Biochemist: What stands out on this target is a tryptophan, displayed on a helix that also offers leucine and a run of acidic side chains. The protein is a bacterial helix-turn-helix domain-containing protein, a fold best known for binding DNA. The binder is a nanobody, and residues are numbered sequentially along each chain shown.

Target sequence: MHEIMNAKGGQDTSRALLSGWISRADLAQELEVTEGTLRRWTLERWGPPCIRAGRKIYYRRSAVIEWLEDQEAADLRRARRGARR

Starting nanobody: DVQLQASGGGSVQAGGSLRLSCVASQNIFNRYIPGWYRQVPGSQRERVALIMGSIILYAGSVEGRFTISRDNAKNSIYLQMNNLKPEDSAVYYCRAIGRTSYWGQGTQVTVSS

Backbone model:
Amino acid sequence: MHEIMNAKGGQDTSRALLSGWISRADLAQELEVTEGTLRRWTLERWGPPCIRAGRKIYYRRSAVIEWLEDQEAADLRRARRGARR
Amino acid sequence: DVQLQASGGGSVQAGGSLRLSCVASQNIFNRYIPGWYRQVPGSQRERVALIMGSIILYAGSVEGRFTISRDNAKNSIYLQMNNLKPEDSAVYYCRAIGRTSYWGQGTQVTVSS
């Protein structure tokens, strides 16, 4: 029963259970960065939030977009505060 | 230290097209999020477009008319601007967003009615 959620229907069951989540490897491919970049961002406390599920790292897809928008807003505030152009 | 050089600005009549280019001094676009911003005098800089692989964000006012793209081999991003309007007149800046973010020098786009 425990493996039914992960093995039932193969990929279909895994996708249904983890819908809205993406592995670090797949996210790196979608963002056109390396997994090393995503790992480094996490270690630097900068980058999309992630969780560990077993031995794998997963990201919520919606949180990646929210994180990007938050970084953009924060960076614009820093640019305005730091200098006149 | 990362340097970004934007080019391709100029003057065109309304309805015209321009293509902006931004080249980075280093291979950075696998570590930073590139984009285009613009500024009209007296206003804040505003996002025009960002690209993260398949995730592309456009300002609503340019969607359908502007296209951002990148060429990793040339360390470059581009902004194809079609059906230009006088409201698009601004200084355009490229940017690389990261823990430390960088701006390029601006390139002026002027659209005459």

How does the starting design meet that tryptophan?

Structural biologist: Through CDR1. The binder's Ile33 lies against the target's Trp67 and Leu68, while Met52 in CDR2 covers Leu31 and Leu68. Nearby, the binder's Arg47 and Arg95 form salt bridges with the target's Glu72 and Asp75. These structures, and every shift in binding we discuss, are computed predictions, not laboratory measurements.

Biochemist: The first round is p.Asn30His, in CDR1. Asn30 makes a hydrogen bond from its backbone to the target's Thr37. What does histidine do?

Structural biologist: It ranks level with the starting design, which stays the best design so far. His30 keeps the backbone hydrogen bond to Thr37. Since the backbone makes that bond, the side chain probably matters less here.

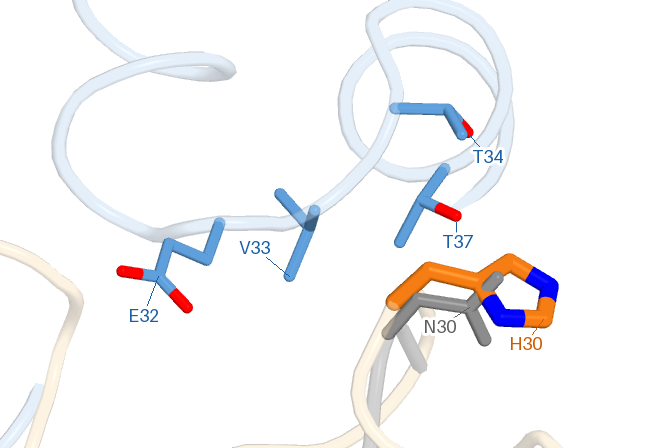
p.Asn30His in close-up, with the old side chain in gray, the new one in orange and the target's Glu32, Val33, Thr34 and Thr37 in blue. These views use one predicted model apiece and draw its polar contacts as dashes; the text goes by what most predictions agree on, which may be fewer bonds.

Biochemist: Next comes p.Gly53Ser, in CDR2. Gly53 only grazes the target's Glu30, Leu31 and Glu32. Does a small polar side chain help?

Structural biologist: No, it ranks worse, and the starting design is kept. The model doesn't settle on a reliable placement for Ser53, so there are no new contacts to read. Perhaps there is little room for a side chain at this spot.

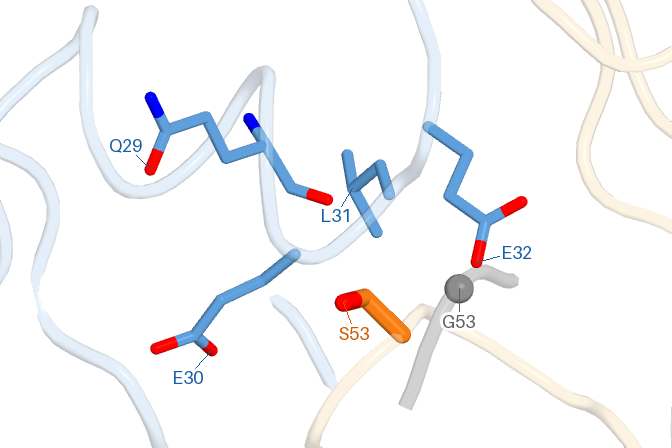
p.Gly53Ser in close-up, with the target's Gln29, Glu30, Leu31 and Glu32.

Biochemist: Two residues along CDR2, the mutation is p.Ile55Ser. Ile55 has a slight contact with the target's Leu31. How does serine fare?

Structural biologist: Serine is inferior by the score, so isoleucine stays. Its placement is uncertain too. A likely reason is that a small polar side chain is a poor partner for a greasy leucine.

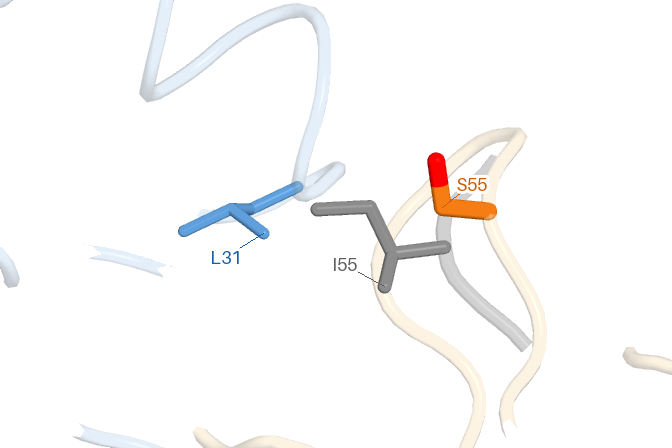
p.Ile55Ser in close-up, with the target's Leu31.

Biochemist: The following round is p.Gly53Glu, replacing the glycine that skims Glu30, Leu31 and Glu32. What does a long acidic side chain do there?

Structural biologist: It ranks worse than the starting design, which remains in place. No dependable pose emerges. Negative charge beside the target's Glu30 and Glu32 is presumably unwelcome, but charge can't be the whole story, because neutral serine loses here as well.

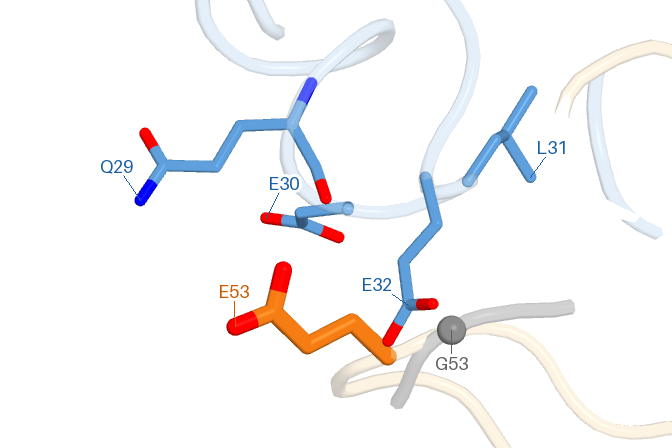
p.Gly53Glu in close-up, with the target's Gln29, Glu30, Leu31 and Glu32.

Biochemist: Then p.Gly53Ala, which adds just a methyl group where glycine lightly meets those same three residues. Is that small enough?

Structural biologist: Apparently not: alanine is inferior by the score, and Gly53 is retained. The model again gives no trustworthy position for the new residue. If even a methyl group is costly, the difficulty may lie in having any side chain at all.

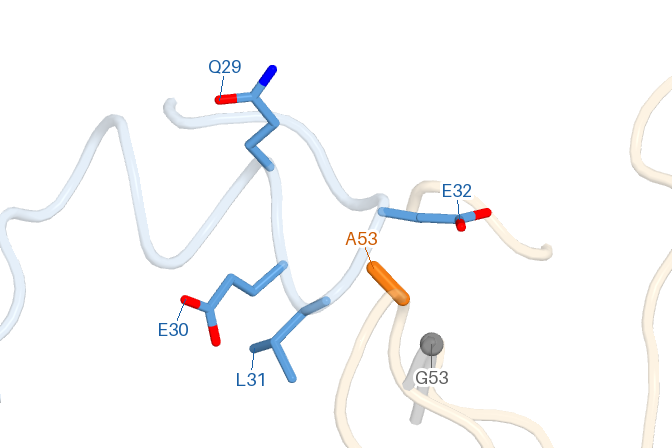
p.Gly53Ala in close-up, with the target's Gln29, Glu30, Leu31 and Glu32.

Biochemist: At the far end of CDR2 is p.Leu57Tyr. Leu57 has only a marginal contact with the target's Leu68. What changes with tyrosine?

Structural biologist: Very little. The variant scores about the same as the best design so far, so it isn't carried forward. Tyr57 has no lasting contact with the target, though the binder's Arg70 gains a hydrogen bond to the backbone of Glu32. Position 57 seems too peripheral for its side chain to count for much.

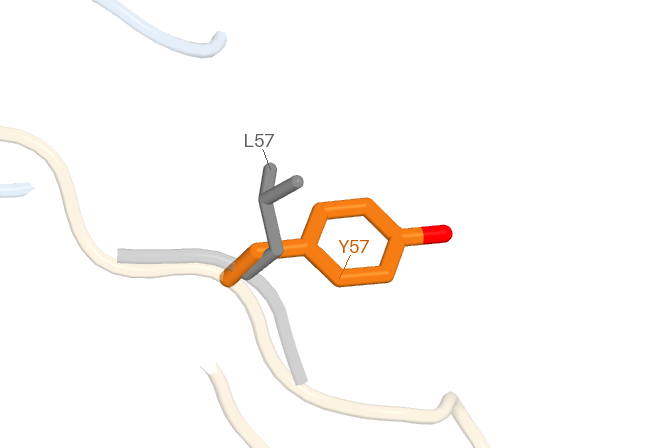
p.Leu57Tyr in close-up, the old binder laid onto the new pose, with no target residue close enough to be drawn.

Biochemist: Back at the glycine near Glu30, Leu31 and Glu32, the mutation is p.Gly53Leu. Leu31 is hydrophobic, so does a hydrophobic side chain suit it?

Structural biologist: Not according to the prediction, which ranks it worse and leaves the starting design as the best. Leu53 has no well-defined pose. Its bulk is the probable problem, in keeping with the result for alanine.

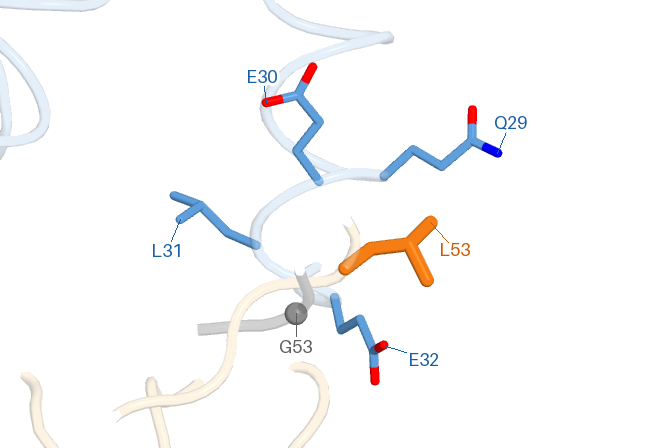
p.Gly53Leu in close-up, with the target's Gln29, Glu30, Leu31 and Glu32.

Biochemist: And p.Gly53Ile, at the same point of slight contact with those residues? This side chain is branched closer to the backbone.

Structural biologist: Isoleucine is inferior by the score too, and glycine stays. Its position is also unresolved. Small, polar, acidic and greasy replacements have now all lost at 53, which fits a need for glycine itself, whether for space or for flexibility.

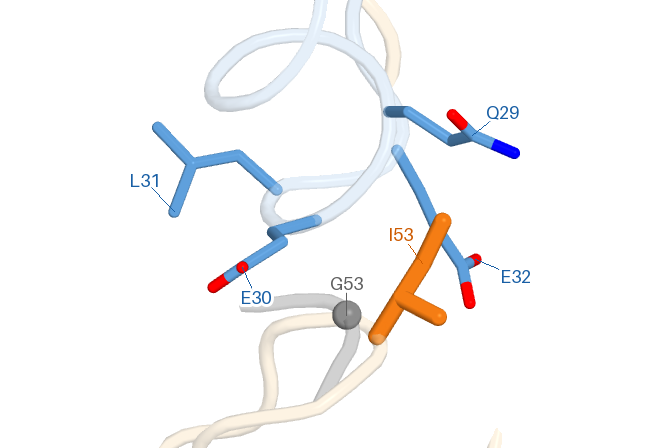
p.Gly53Ile in close-up, the variant laid onto the earlier design's pose, with the target's Gln29, Glu30, Leu31 and Glu32.

Biochemist: Moving to CDR3, p.Ser101Tyr replaces a serine that hydrogen-bonds to the target's Asp75. Tyrosine also carries a hydroxyl. Can it take over?

Structural biologist: The prediction says no: it ranks worse, and Ser101 is kept. No confident contacts can be assigned to Tyr101. As both residues can hydrogen-bond, tyrosine's much larger size is the likelier obstacle.

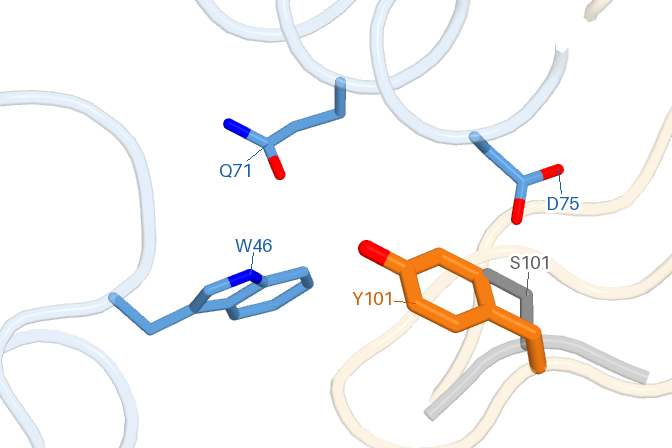
p.Ser101Tyr in close-up, with the target's Trp46, Gln71 and Asp75.

Biochemist: The next round is p.Ile55Trp, where isoleucine lightly touches Leu31. What does a large aromatic side chain find?

Structural biologist: It finds plenty of contacts but no clear gain: the variant ranks level with the starting design, which stands. Trp55 spreads over Leu31, Val64, Ile65 and Leu68 and hydrogen-bonds to Glu30, while the binder's Arg70 gains a hydrogen bond to the backbone of Glu32. The contacts don't explain why all this brings no predicted benefit.

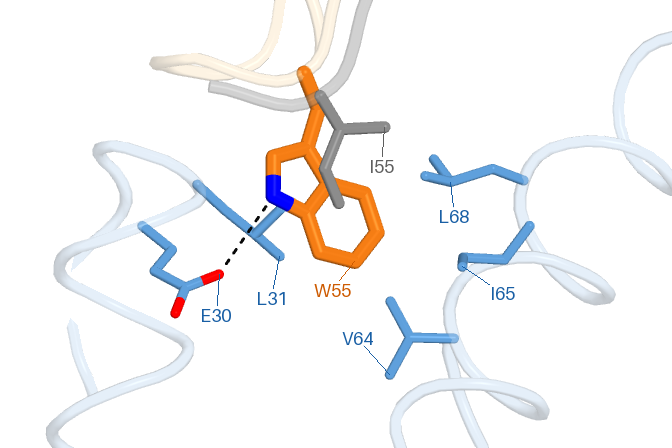
p.Ile55Trp in close-up, with the target's Glu30, Leu31, Val64, Ile65 and Leu68.

Biochemist: Now the residue facing the tryptophan: p.Ile33Val, in CDR1. Ile33 covers both Trp67 and Leu68. Does the shorter side chain still serve?

Structural biologist: It does about as well, so the starting design is kept. Val33 holds Leu68 but gives up Trp67, as might be expected of a smaller side chain. Elsewhere, Asn30 gains a backbone hydrogen bond to Trp41, and the binder's Arg31 forms a salt bridge with Glu44. Those gains may offset the loss.

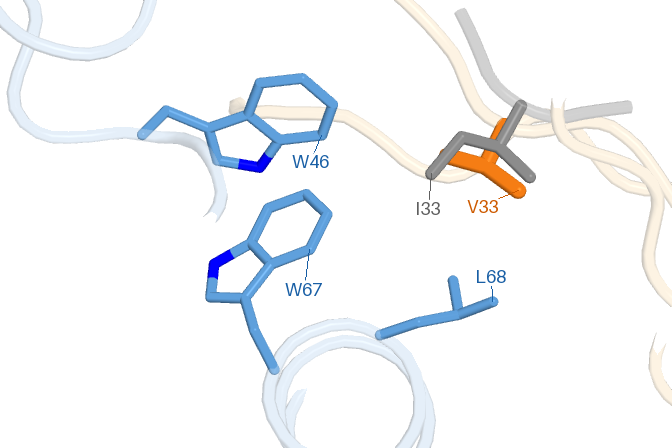
p.Ile33Val in close-up, with the target's Trp46, Trp67 and Leu68.

Biochemist: Beside it in CDR2, p.Met52Phe replaces a methionine that rests on Leu31 and Leu68. What does an aromatic ring do?

Structural biologist: It is superior by the score and becomes the best design so far. Phe52 keeps both leucines and adds Trp41 and Trp67. Ile55 now makes firmer contact with Leu31, and Ser54 hydrogen-bonds to the backbone of Glu30. An aromatic side chain probably suits this greasy patch, with its two tryptophans, better than methionine does.

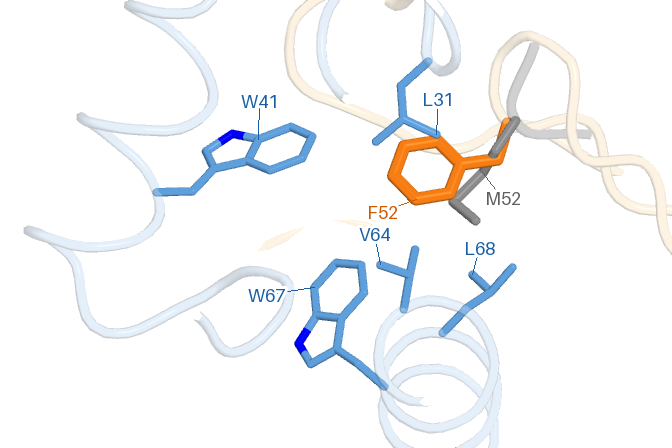
p.Met52Phe in close-up, with the target's Leu31, Trp41, Val64, Trp67 and Leu68.

Biochemist: With Phe52 in place, the next mutation is p.Gly98Arg, in CDR3. Gly98 just brushes the target's Trp46. What does arginine bring?

Structural biologist: New contacts, but a score about the same as the Phe52 design, which remains the best. Arg98 forms a salt bridge with Glu44, lies against Trp46 and hydrogen-bonds to it through its backbone. Arg95 and Arg99 also gain hydrogen bonds, to the backbones of Glu72 and Glu44. Meanwhile Arg70 loses some of its contact with Glu32, which may partly cancel the gains.

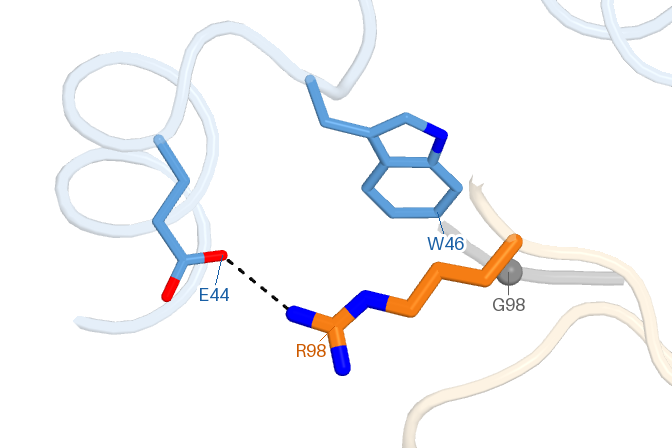
p.Gly98Arg in close-up, with the target's Glu44 and Trp46.

Biochemist: In CDR1, p.Arg31Ile removes an arginine that sits near the target's Arg40, positive beside positive. Does a neutral side chain relieve that?

Structural biologist: Any relief isn't enough: the variant ranks worse, and the Phe52 design is kept. Ile31 makes only faint contact with Thr37 and Trp41. Gly53 gains a backbone-to-backbone hydrogen bond with Leu31, but hydrogen bonds from Tyr37 to Glu72, Ser54 to the backbone of Glu30, and Ser101 to Asp75 all disappear. Those losses are the likely cost.

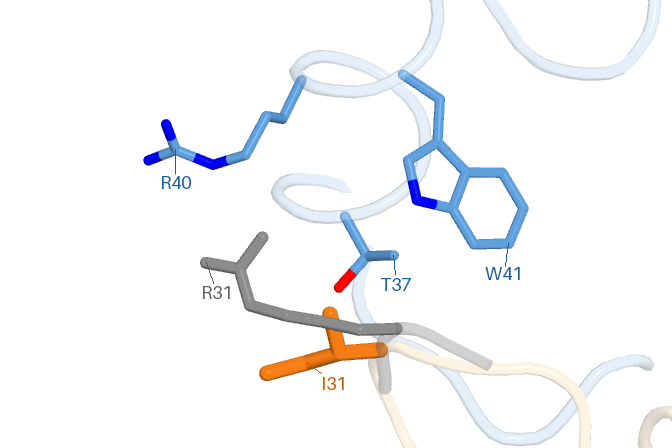
p.Arg31Ile in close-up, with the target's Thr37, Arg40 and Trp41.

Biochemist: The same arginine, still facing Arg40, is then reversed in charge: p.Arg31Asp. What happens?

Structural biologist: Aspartate is superior by the score, and the design with Phe52 and Asp31 becomes the best so far. Asp31 forms a salt bridge with Arg40, although Phe52 loses its contact with Trp67. Opposite charges in place of like ones offer the simplest explanation.

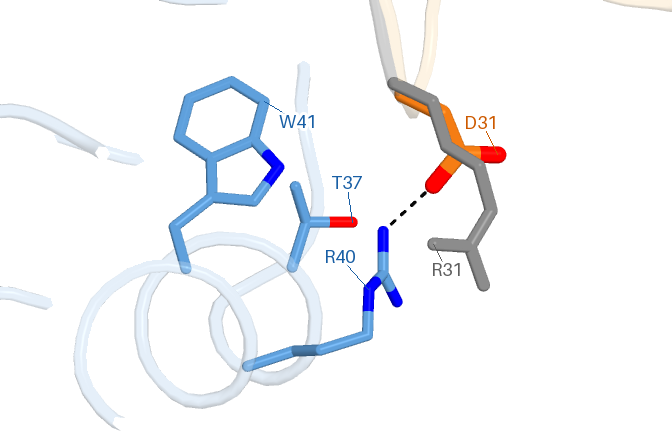
p.Arg31Asp in close-up, with the target's Thr37, Arg40 and Trp41.

Biochemist: On that design comes p.Ile97Leu, in CDR3. Ile97 has slight contacts with Trp46, Gln71 and Glu72. Can such a similar side chain matter?

Structural biologist: By the prediction, yes: it ranks better and is carried forward. Leu97 sits more firmly against Gln71 and Glu72 and reaches Asp75. The two side chains are equal in size but branch differently, so shape is the probable reason.

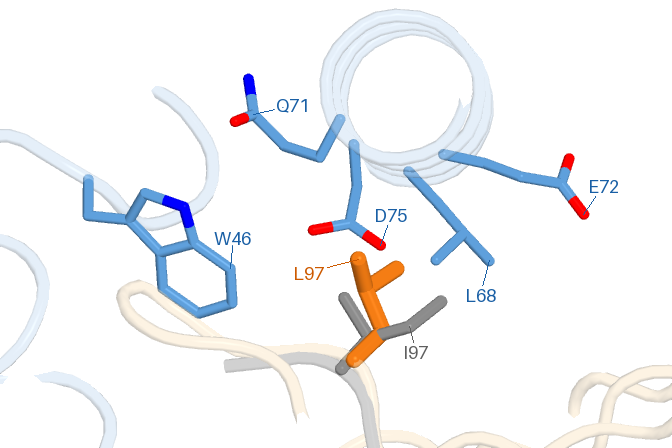
p.Ile97Leu in close-up, with the target's Trp46, Leu68, Gln71, Glu72 and Asp75.

Biochemist: Where does that leave the overall best?

Structural biologist: It is this last design, p.Met52Phe + p.Arg31Asp + p.Ile97Leu, which ranks far better than the start, with a confidently predicted interface.

Final nanobody: DVQLQASGGGSVQAGGSLRLSCVASQNIFNDYIPGWYRQVPGSQRERVALIFGSIILYAGSVEGRFTISRDNAKNSIYLQMNNLKPEDSAVYYCRALGRTSYWGQGTQVTVSS

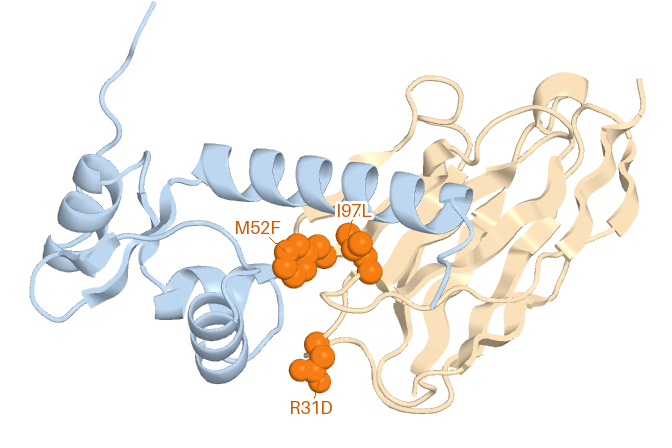
The whole final complex, with the target in pale blue, the binder in pale orange and the side chains that differ from the start as orange spheres.

Biochemist: So what does this target want from a binder?

Structural biologist: The predictions favor a greasy center. Phenylalanine at 52 covers Leu31, Trp41 and Leu68, and Ile33 lies on Trp67 and Leu68, though valine scores about as well. At 55, isoleucine and tryptophan rank level, while serine is worse.

Biochemist: And the charges around it?

Structural biologist: They should oppose the target's. Asp31 pairs with Arg40, where arginine and isoleucine both rank lower. Facing the acidic residues, the binder's Arg47, Arg70 and Arg95 form salt bridges with Glu69, Glu72, Asp75 and Glu32, but no round replaces them, so their importance is inferred from contacts alone. Leu97 fits beside them, and Ser101 hydrogen-bonds to Asp75.

Biochemist: What should a designer avoid?

Structural biologist: The predictions disfavor any of the five side chains tried at Gly53, tyrosine at 101 and serine at 55. Extra contacts are no guarantee either: Trp55 and Arg98 both add them without a better rank. One caution: Asp31 and Leu97 are tested only with Phe52 already present, so their value in other backgrounds is unknown.